Side-chain requirements for a nanobody against a Bacteroidales DUF3876 domain

The site on this DUF3876 domain-containing protein from Bacteroidales poses a mixed chemical problem. Its strands and loops place aromatic and aliphatic side chains alongside a lysine, a glutamate and exposed backbone, so a binder has to cover nonpolar surface while accommodating polar groups of both charges.

Target sequence: MYRKEYIPAQAVDSNFRMADLQGRWKNSFGSPEVEVVRSGHGYRITYSYKTGVSITTRLFRYGGTVFFNLYGWIAIYYDPLRDVLTLSTEGDYYRVED

Starting nanobody sequence: QVQLQESGGGLVQAGGSLRLSCAASGSFFNIIFSGWYRQAPGKEREFVAAIIGGRLIIYADSVKGRFTISRDNAKNTVYLQMNSLKPEDTAVYYCAVERRGRSGEVYWGQGTQVTVSS

Residues are numbered sequentially along each chain, not by an antibody scheme. All structures and outcomes come from comparing computed models, and none is measured. Each candidate is made from the best design so far, the incumbent, and judged against it. Mutations always refer to the binder.

In the starting model, the binder's I32, F33, F47, I52, L56 and I58 cover a patch formed by the target's P32, Y49, T51, V53, I55 and L70. The binder's Y37 and R55 hydrogen-bond to the backbone of target T51 and Y71, respectively. In CDR3, E98 and R100 form salt bridges with target K50 and E90.

The first candidate, R55V, scores level with the starting design, which remains the incumbent. In CDR2, the arginine lies against target Y71 and hydrogen-bonds to its backbone, whereas valine keeps only the nonpolar contact. That hydrogen bond appears to add little, perhaps because water can satisfy the same groups.

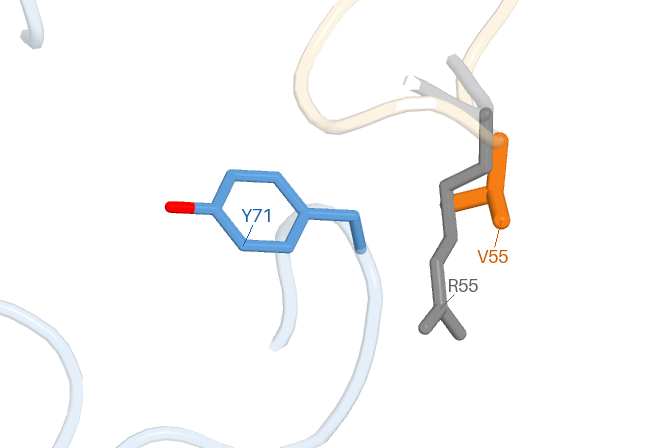
R55V beside target Y71, with the old side chain in gray, the new one in orange and the target in blue. Here and below, any dashes link polar atoms that lie close in one sampled model; the discussion ignores those that don't recur across predictions.

F33Y is disfavored by the calculation and is not kept. Either ring at this CDR1 position rests on the target's Y49, T51 and V53, but with tyrosine the binder's R100 no longer lies snugly against target S31. The added hydroxyl gains no hydrogen bond to the target and may shift the fit enough to disturb CDR3.

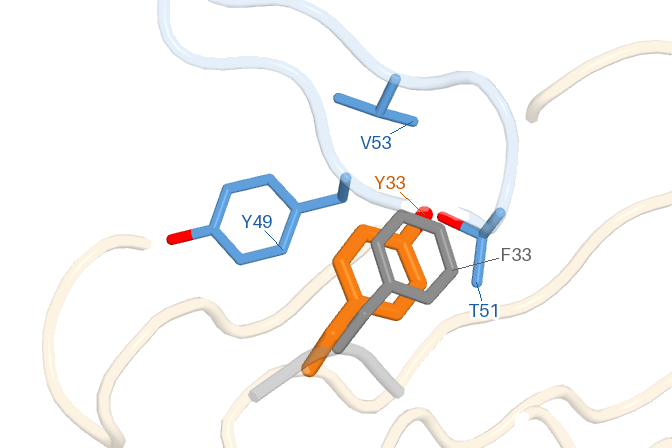
F33Y with target Y49, T51 and V53.

G104R scores below the incumbent. Both residues only graze target K50 from CDR3, but the mutant loses the salt bridge between that lysine and the binder's E98. A second positive charge nearby may compete for the glutamate, or the loop may depend on glycine's flexibility.

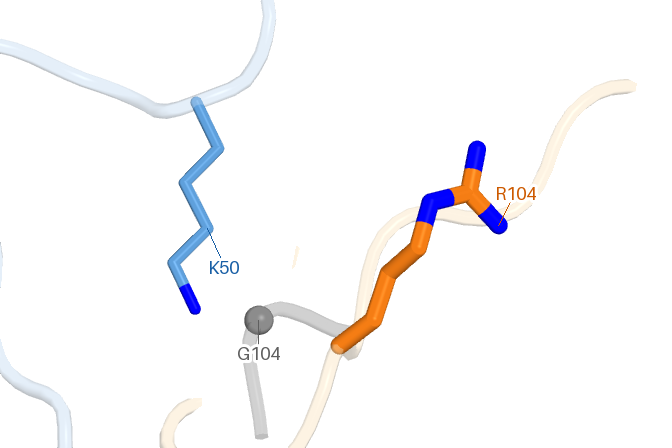
G104R near target K50.

Combining F33Y, E98Y and G104E is predicted to diminish binding greatly, and the complex cannot be modelled reliably. In the incumbent, the binder's E98 contacts target Y49 and holds K50 through both a salt bridge and a backbone hydrogen bond. Tyrosine cannot supply the charge, and a glutamate at 104 does not rescue the design, though the loss cannot be assigned to one mutation.

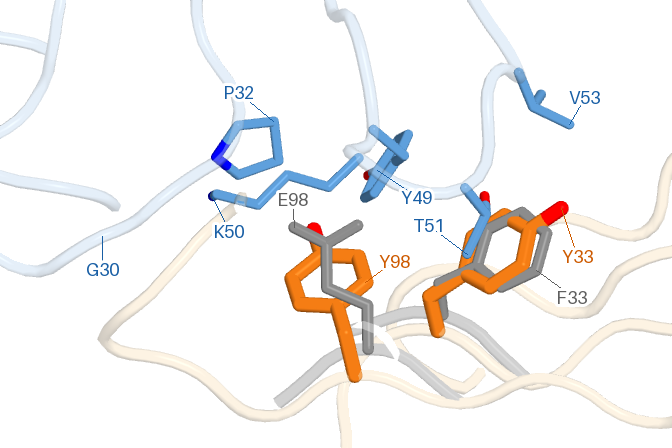
E98Y and F33Y laid onto the earlier design's pose, with target G30, P32, Y49, K50, T51 and V53.

I52L with V106H is predicted to bind more weakly, and the pair is dropped. Leucine in CDR2 meets target Y49 and I55 as isoleucine does, and histidine in CDR3 takes over the valine's contact with target K50. The unchanged contacts explain neither the decline nor which mutation causes it.

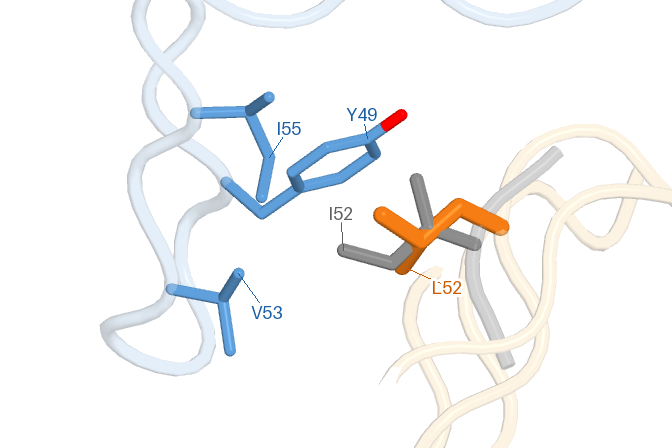
I52L with target Y49, V53 and I55.

G101T is predicted to boost binding and becomes the incumbent. The CDR3 glycine only brushes target F29 and G30, while the threonine makes backbone-to-backbone hydrogen bonds with both. Because these bonds use the main chain, the side chain probably acts indirectly: a beta-branched residue restricts the backbone and may hold it in a shape that pairs with the target loop.

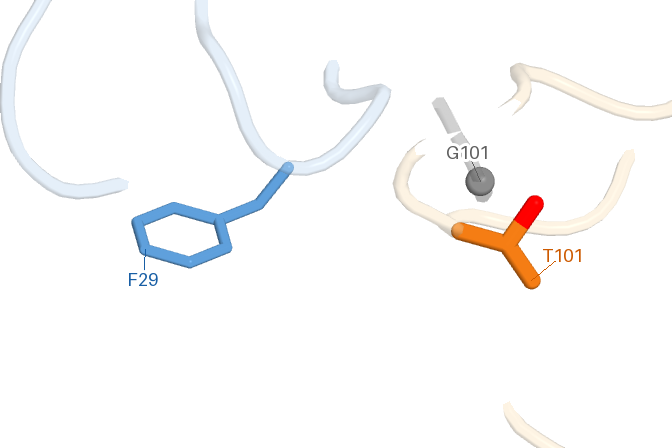
G101T beside target F29.

I52Y with T101V scores far below this incumbent and yields no dependable binding geometry. The binder's I52 sits among target Y49, I55 and Y71, where a tyrosine ring may be too large. Valine at 101 keeps the branching of threonine but lacks its hydroxyl. Either change could contribute.

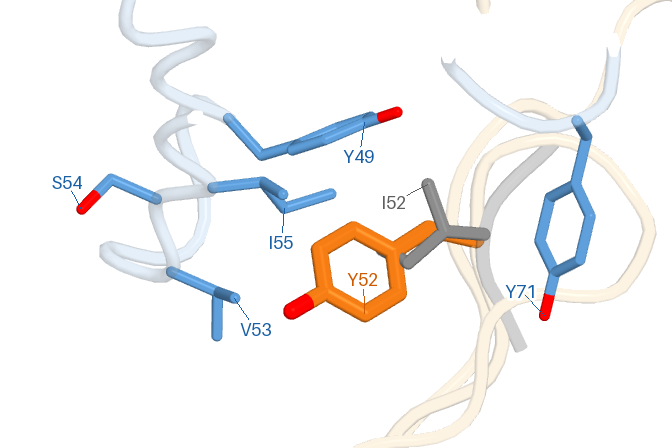
I52Y with target Y49, V53, S54, I55 and Y71.

The calculation favors G53N with R102P, and both are carried forward. In CDR2, glycine hardly reaches target Y71, whereas asparagine lies against it and hydrogen-bonds to target Y49, although the binder's I52 gives up its own contact with Y71. In CDR3, proline replaces the arginine's contact with target F29 by a light touch along S28, F29 and G30. The new hydrogen bond and a stiffer loop are both plausible sources of the gain.

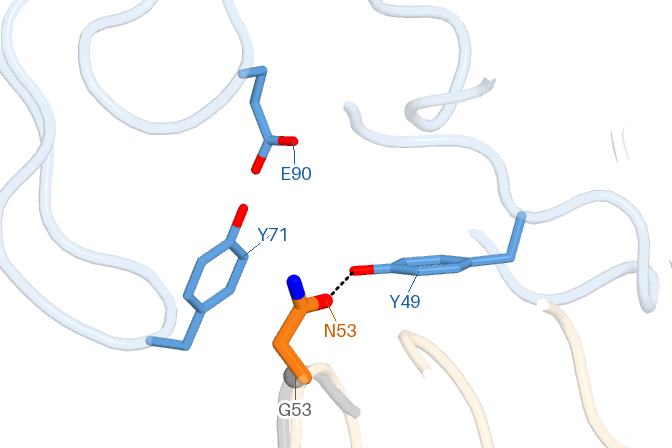
G53N with target Y49, Y71 and E90.

Together, I32T, F33Y and A96S are strongly disfavored. The binder's I32 covers target P32 and Y49, but the smaller, more polar threonine retains only a slight contact with Y49. Positions 33 and 96 keep their contacts, and the binder's W108 gains one with target T51, while the hydrogen bond from binder N53 to target Y49 disappears. Poorer coverage of Y49 may add to the cost already seen for F33Y alone.

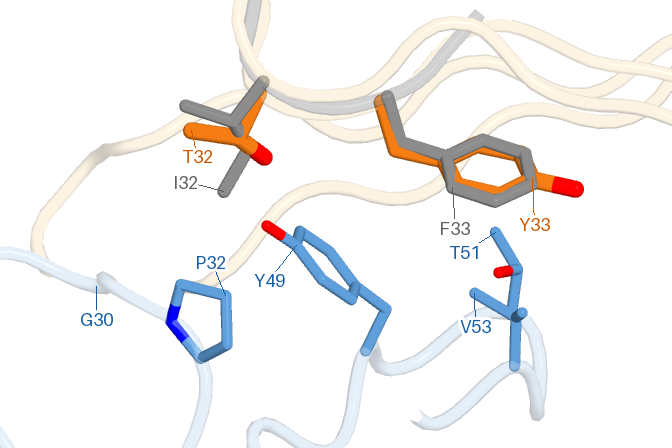
F33Y and I32T with target G30, P32, Y49, T51 and V53.

N53L with I58L is predicted to diminish binding and is set aside. Leucine at 53 cannot hydrogen-bond to target Y49 and contacts L70 instead of Y71, which the binder's L56 now reaches. Position 58 only skims target V53 and I55 with either side chain. The lost hydrogen bond is the likelier cause, though it is not tested separately.

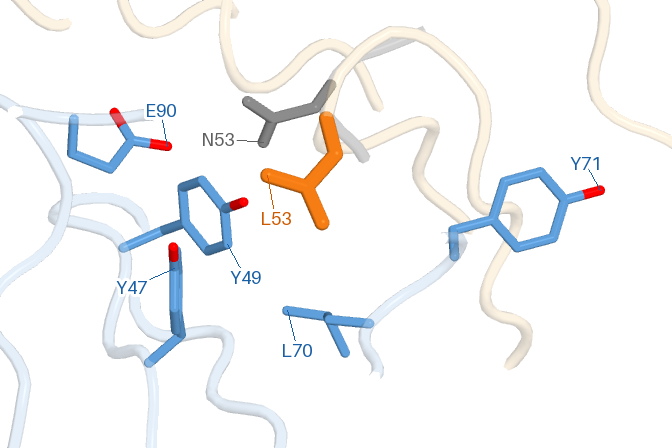
N53L with target Y47, Y49, L70, Y71 and E90.

The candidate carrying E98R, R99K and V106T is predicted to bind far more weakly, and its placement on the target is uncertain. In the incumbent, the binder's R99 is marginal to target G30, while E98 and V106 both engage target K50. Reversing the charge at 98 would turn attraction to that lysine into repulsion, the most obvious liability of the three.

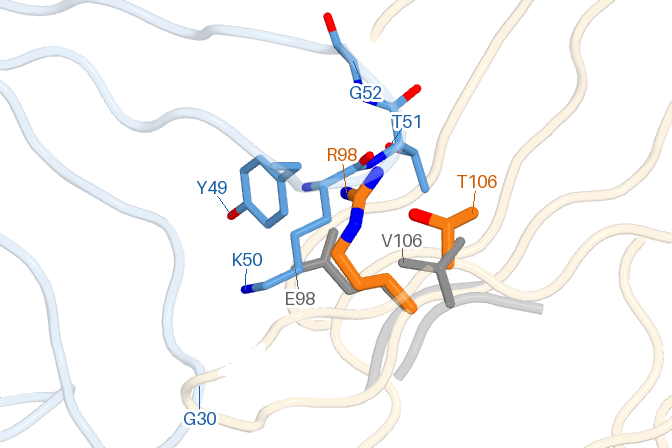
E98R and V106T laid onto the earlier design's pose, with target G30, Y49, K50, T51 and G52.

E98D, R100K and G104S conserve every charge, yet score far below the incumbent. The shorter aspartate scarcely reaches target K50 and loses both the salt bridge and the backbone hydrogen bond. Lysine at 100 still pairs with target E90, but lacks the arginine's contact with F29 and its hydrogen bonds to Y6, S31 and the E90 backbone. New contacts from binder S104 to target K50, including a hydrogen bond, and from binder V106 to target T51 do not compensate. Reach and hydrogen-bonding geometry appear to matter as well as charge.

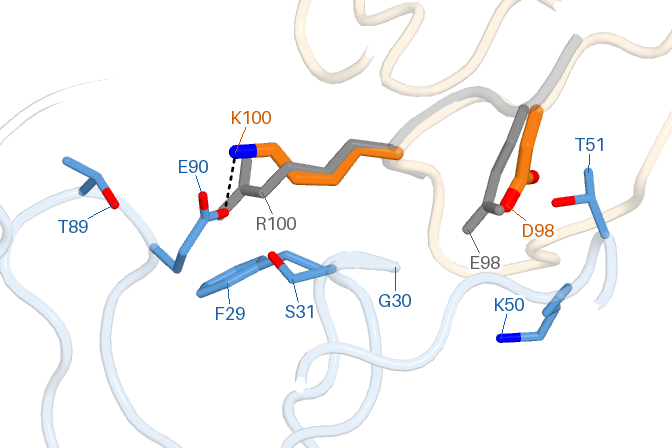
R100K and E98D with target F29, G30, S31, K50, T51, T89 and E90.

With I32W, I52K and R55Y, predicted binding falls sharply and no trustworthy complex emerges. Tyrosine at 55 removes a positive charge that lies close to target R3 in the incumbent. However, tryptophan may crowd target P32 and Y49, and lysine brings a charge to the nonpolar contact with target Y49 and I55. These effects cannot be separated.

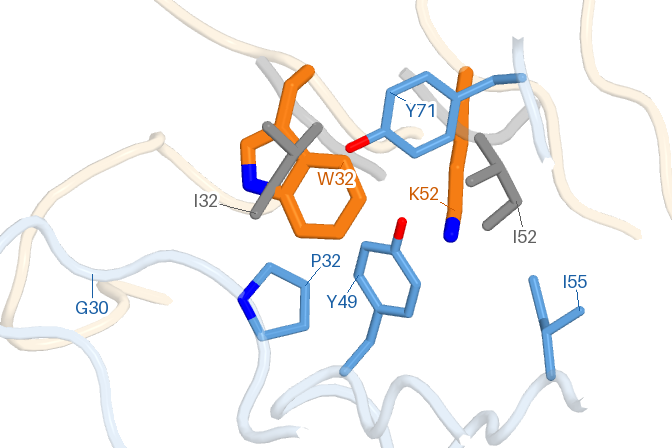
I52K and I32W laid onto the earlier design's pose, with target G30, P32, Y49, I55 and Y71.

F33S with E98R is also heavily disfavored, again without a reliable model of the complex. Serine removes the ring that covers target Y49, T51 and V53, and arginine sets a positive charge against target K50. The candidate thus gives up a central nonpolar contact and a salt bridge at once.

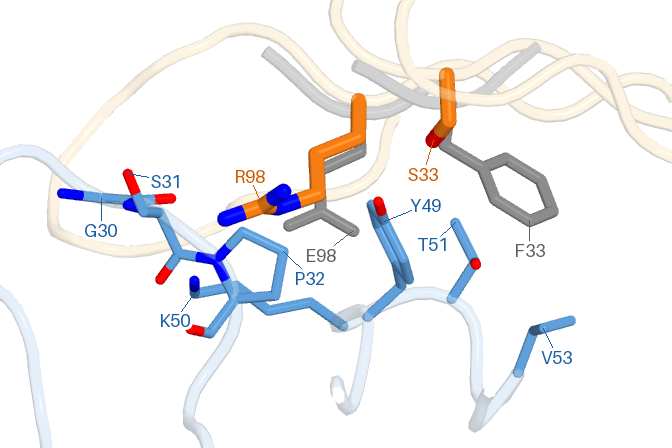
E98R and F33S laid onto the earlier design's pose, with target G30, S31, P32, Y49, K50, T51 and V53.

I32V, I52L and R55A together are predicted to bind more tightly and form the new incumbent. Valine preserves the contact with target P32 and Y49, and leucine that with Y49 and I55, while the binder's R100 loses its contact with target G30. Alanine only grazes target Y71 but removes the like charge near target R3. Relief of that repulsion could explain the gain, although R55V was neutral in the starting design and no mutation is isolated here. I52L, earlier part of a disfavored pair, is at least tolerated in this setting.

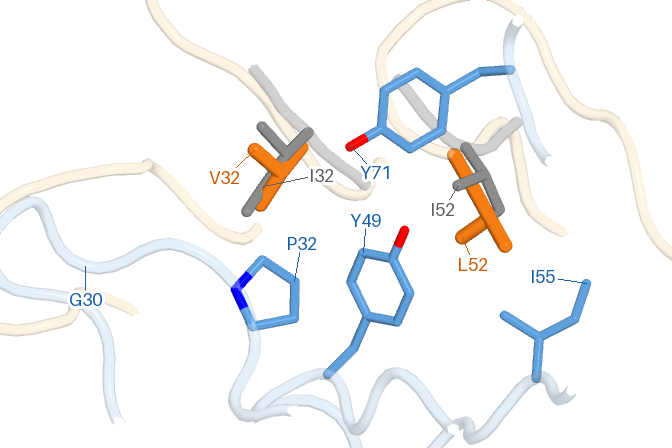
I52L and I32V with target G30, P32, Y49, I55 and Y71.

The calculation strongly disfavors L56I with R100H. Histidine still hydrogen-bonds to target S31 and gains contact with G30, but loses Y6, F29 and the salt bridge to E90, as might be expected of a shorter, mostly neutral side chain. The backbone bond from binder T101 to target F29 goes too. In CDR2, position 56 shifts from target L70 to Y71, and the binder's N53 loses contact with that ring.

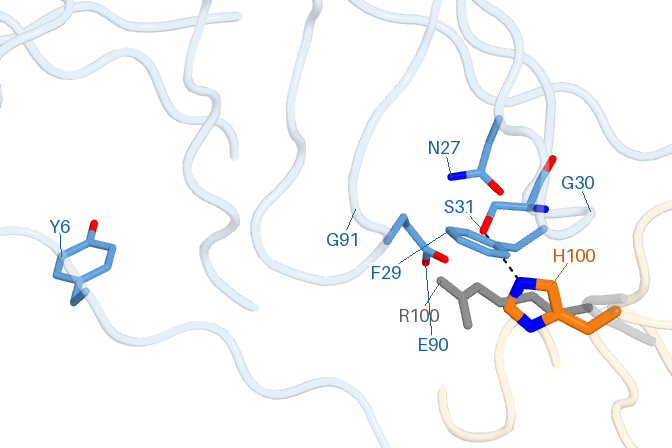
R100H with target Y6, N27, F29, G30, S31, E90 and G91.

N53R, A55Y and T101S score well below the incumbent, a large decline. Arginine at 53 lies loosely among target Y47, Y49, L70 and I74, without the asparagine's hydrogen bond to Y49 or its contact with Y71. Tyrosine at 55 only skims target L70 and Y71, though the binder's L56 gains contact with Y71. Serine at 101 keeps the backbone bond to target F29, so the visible losses center on position 53.

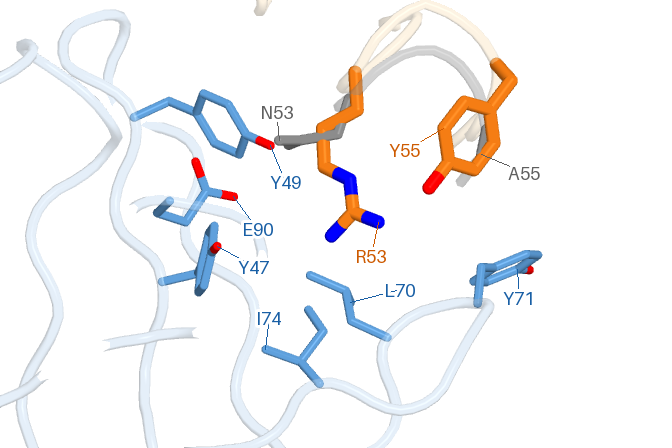
N53R and A55Y with target Y47, Y49, L70, Y71, I74 and E90.

A large drop in binding is predicted for L52V with P102R and E105L. The shorter valine keeps target Y49 but no longer reaches I55. Arginine at 102 touches the target loop only lightly, and position 105 has no persistent contact either way. The binder's N53, I58 and V106 gain contacts with target Y71, I55 and T51, respectively, so the contacts account poorly for the size of the drop. A looser CDR3 without its proline may contribute.

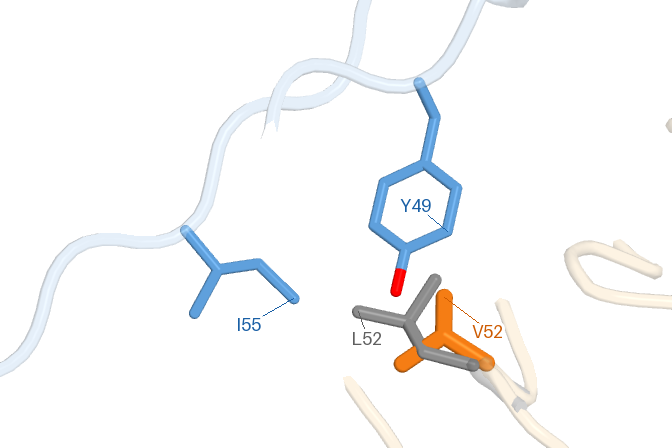
L52V with target Y49 and I55.

L56Y scores below the incumbent and is not retained. The CDR2 leucine rests against target L70, whereas tyrosine moves to Y71 and hydrogen-bonds to its backbone. The aliphatic contact with L70 seems to be worth more than the new interactions, consistent with its loss in the disfavored candidate containing L56I.

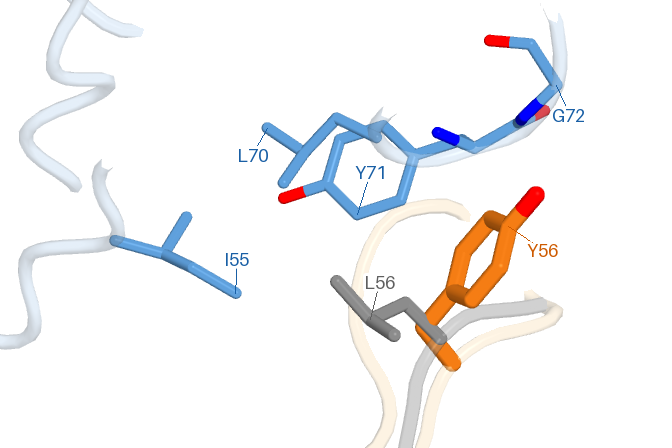
L56Y with target I55, L70, Y71 and G72.

The best design overall carries I32V, I52L, G53N, R55A, G101T and R102P. It scores far above the starting nanobody, and its interface is modelled with confidence.

Final sequence: QVQLQESGGGLVQAGGSLRLSCAASGSFFNIVFSGWYRQAPGKEREFVAAILNGALIIYADSVKGRFTISRDNAKNTVYLQMNSLKPEDTAVYYCAVERRTPSGEVYWGQGTQVTVSS

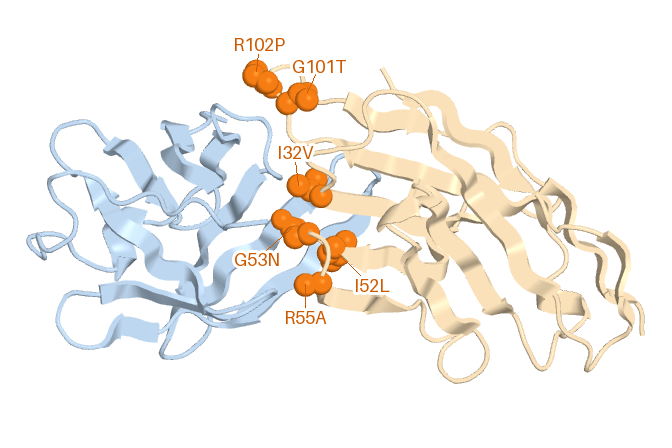
The final complex, with the target in pale blue, the binder in pale orange and the side chains that differ from the start as orange spheres.

The predictions favor a binder that covers the nonpolar patch around target Y49 with closely fitted side chains: valine or isoleucine at 32, phenylalanine at 33, leucine or isoleucine at 52, and leucine at 56 against target L70. Asparagine at 53 adds a hydrogen bond to Y49, while position 55 can be small and uncharged. Framework Y37 and F47 hold target T51 and V53 but are never varied. In CDR3, the favored arrangement has glutamate at 98 for target K50, arginine at 100 for target E90, S31 and Y6, and threonine at 101 pairing with the backbone of target F29. It also retains proline at 102, glycine at 104 and valine at 106.

Single mutations argue against tyrosine at 33 or 56 and arginine at 104. With less certainty, because the evidence comes from combined mutations, the predictions also discourage bulky or polar residues at 32 and 52, leucine or arginine at 53, and any of the tested replacements for E98 or R100, even those that keep the charge.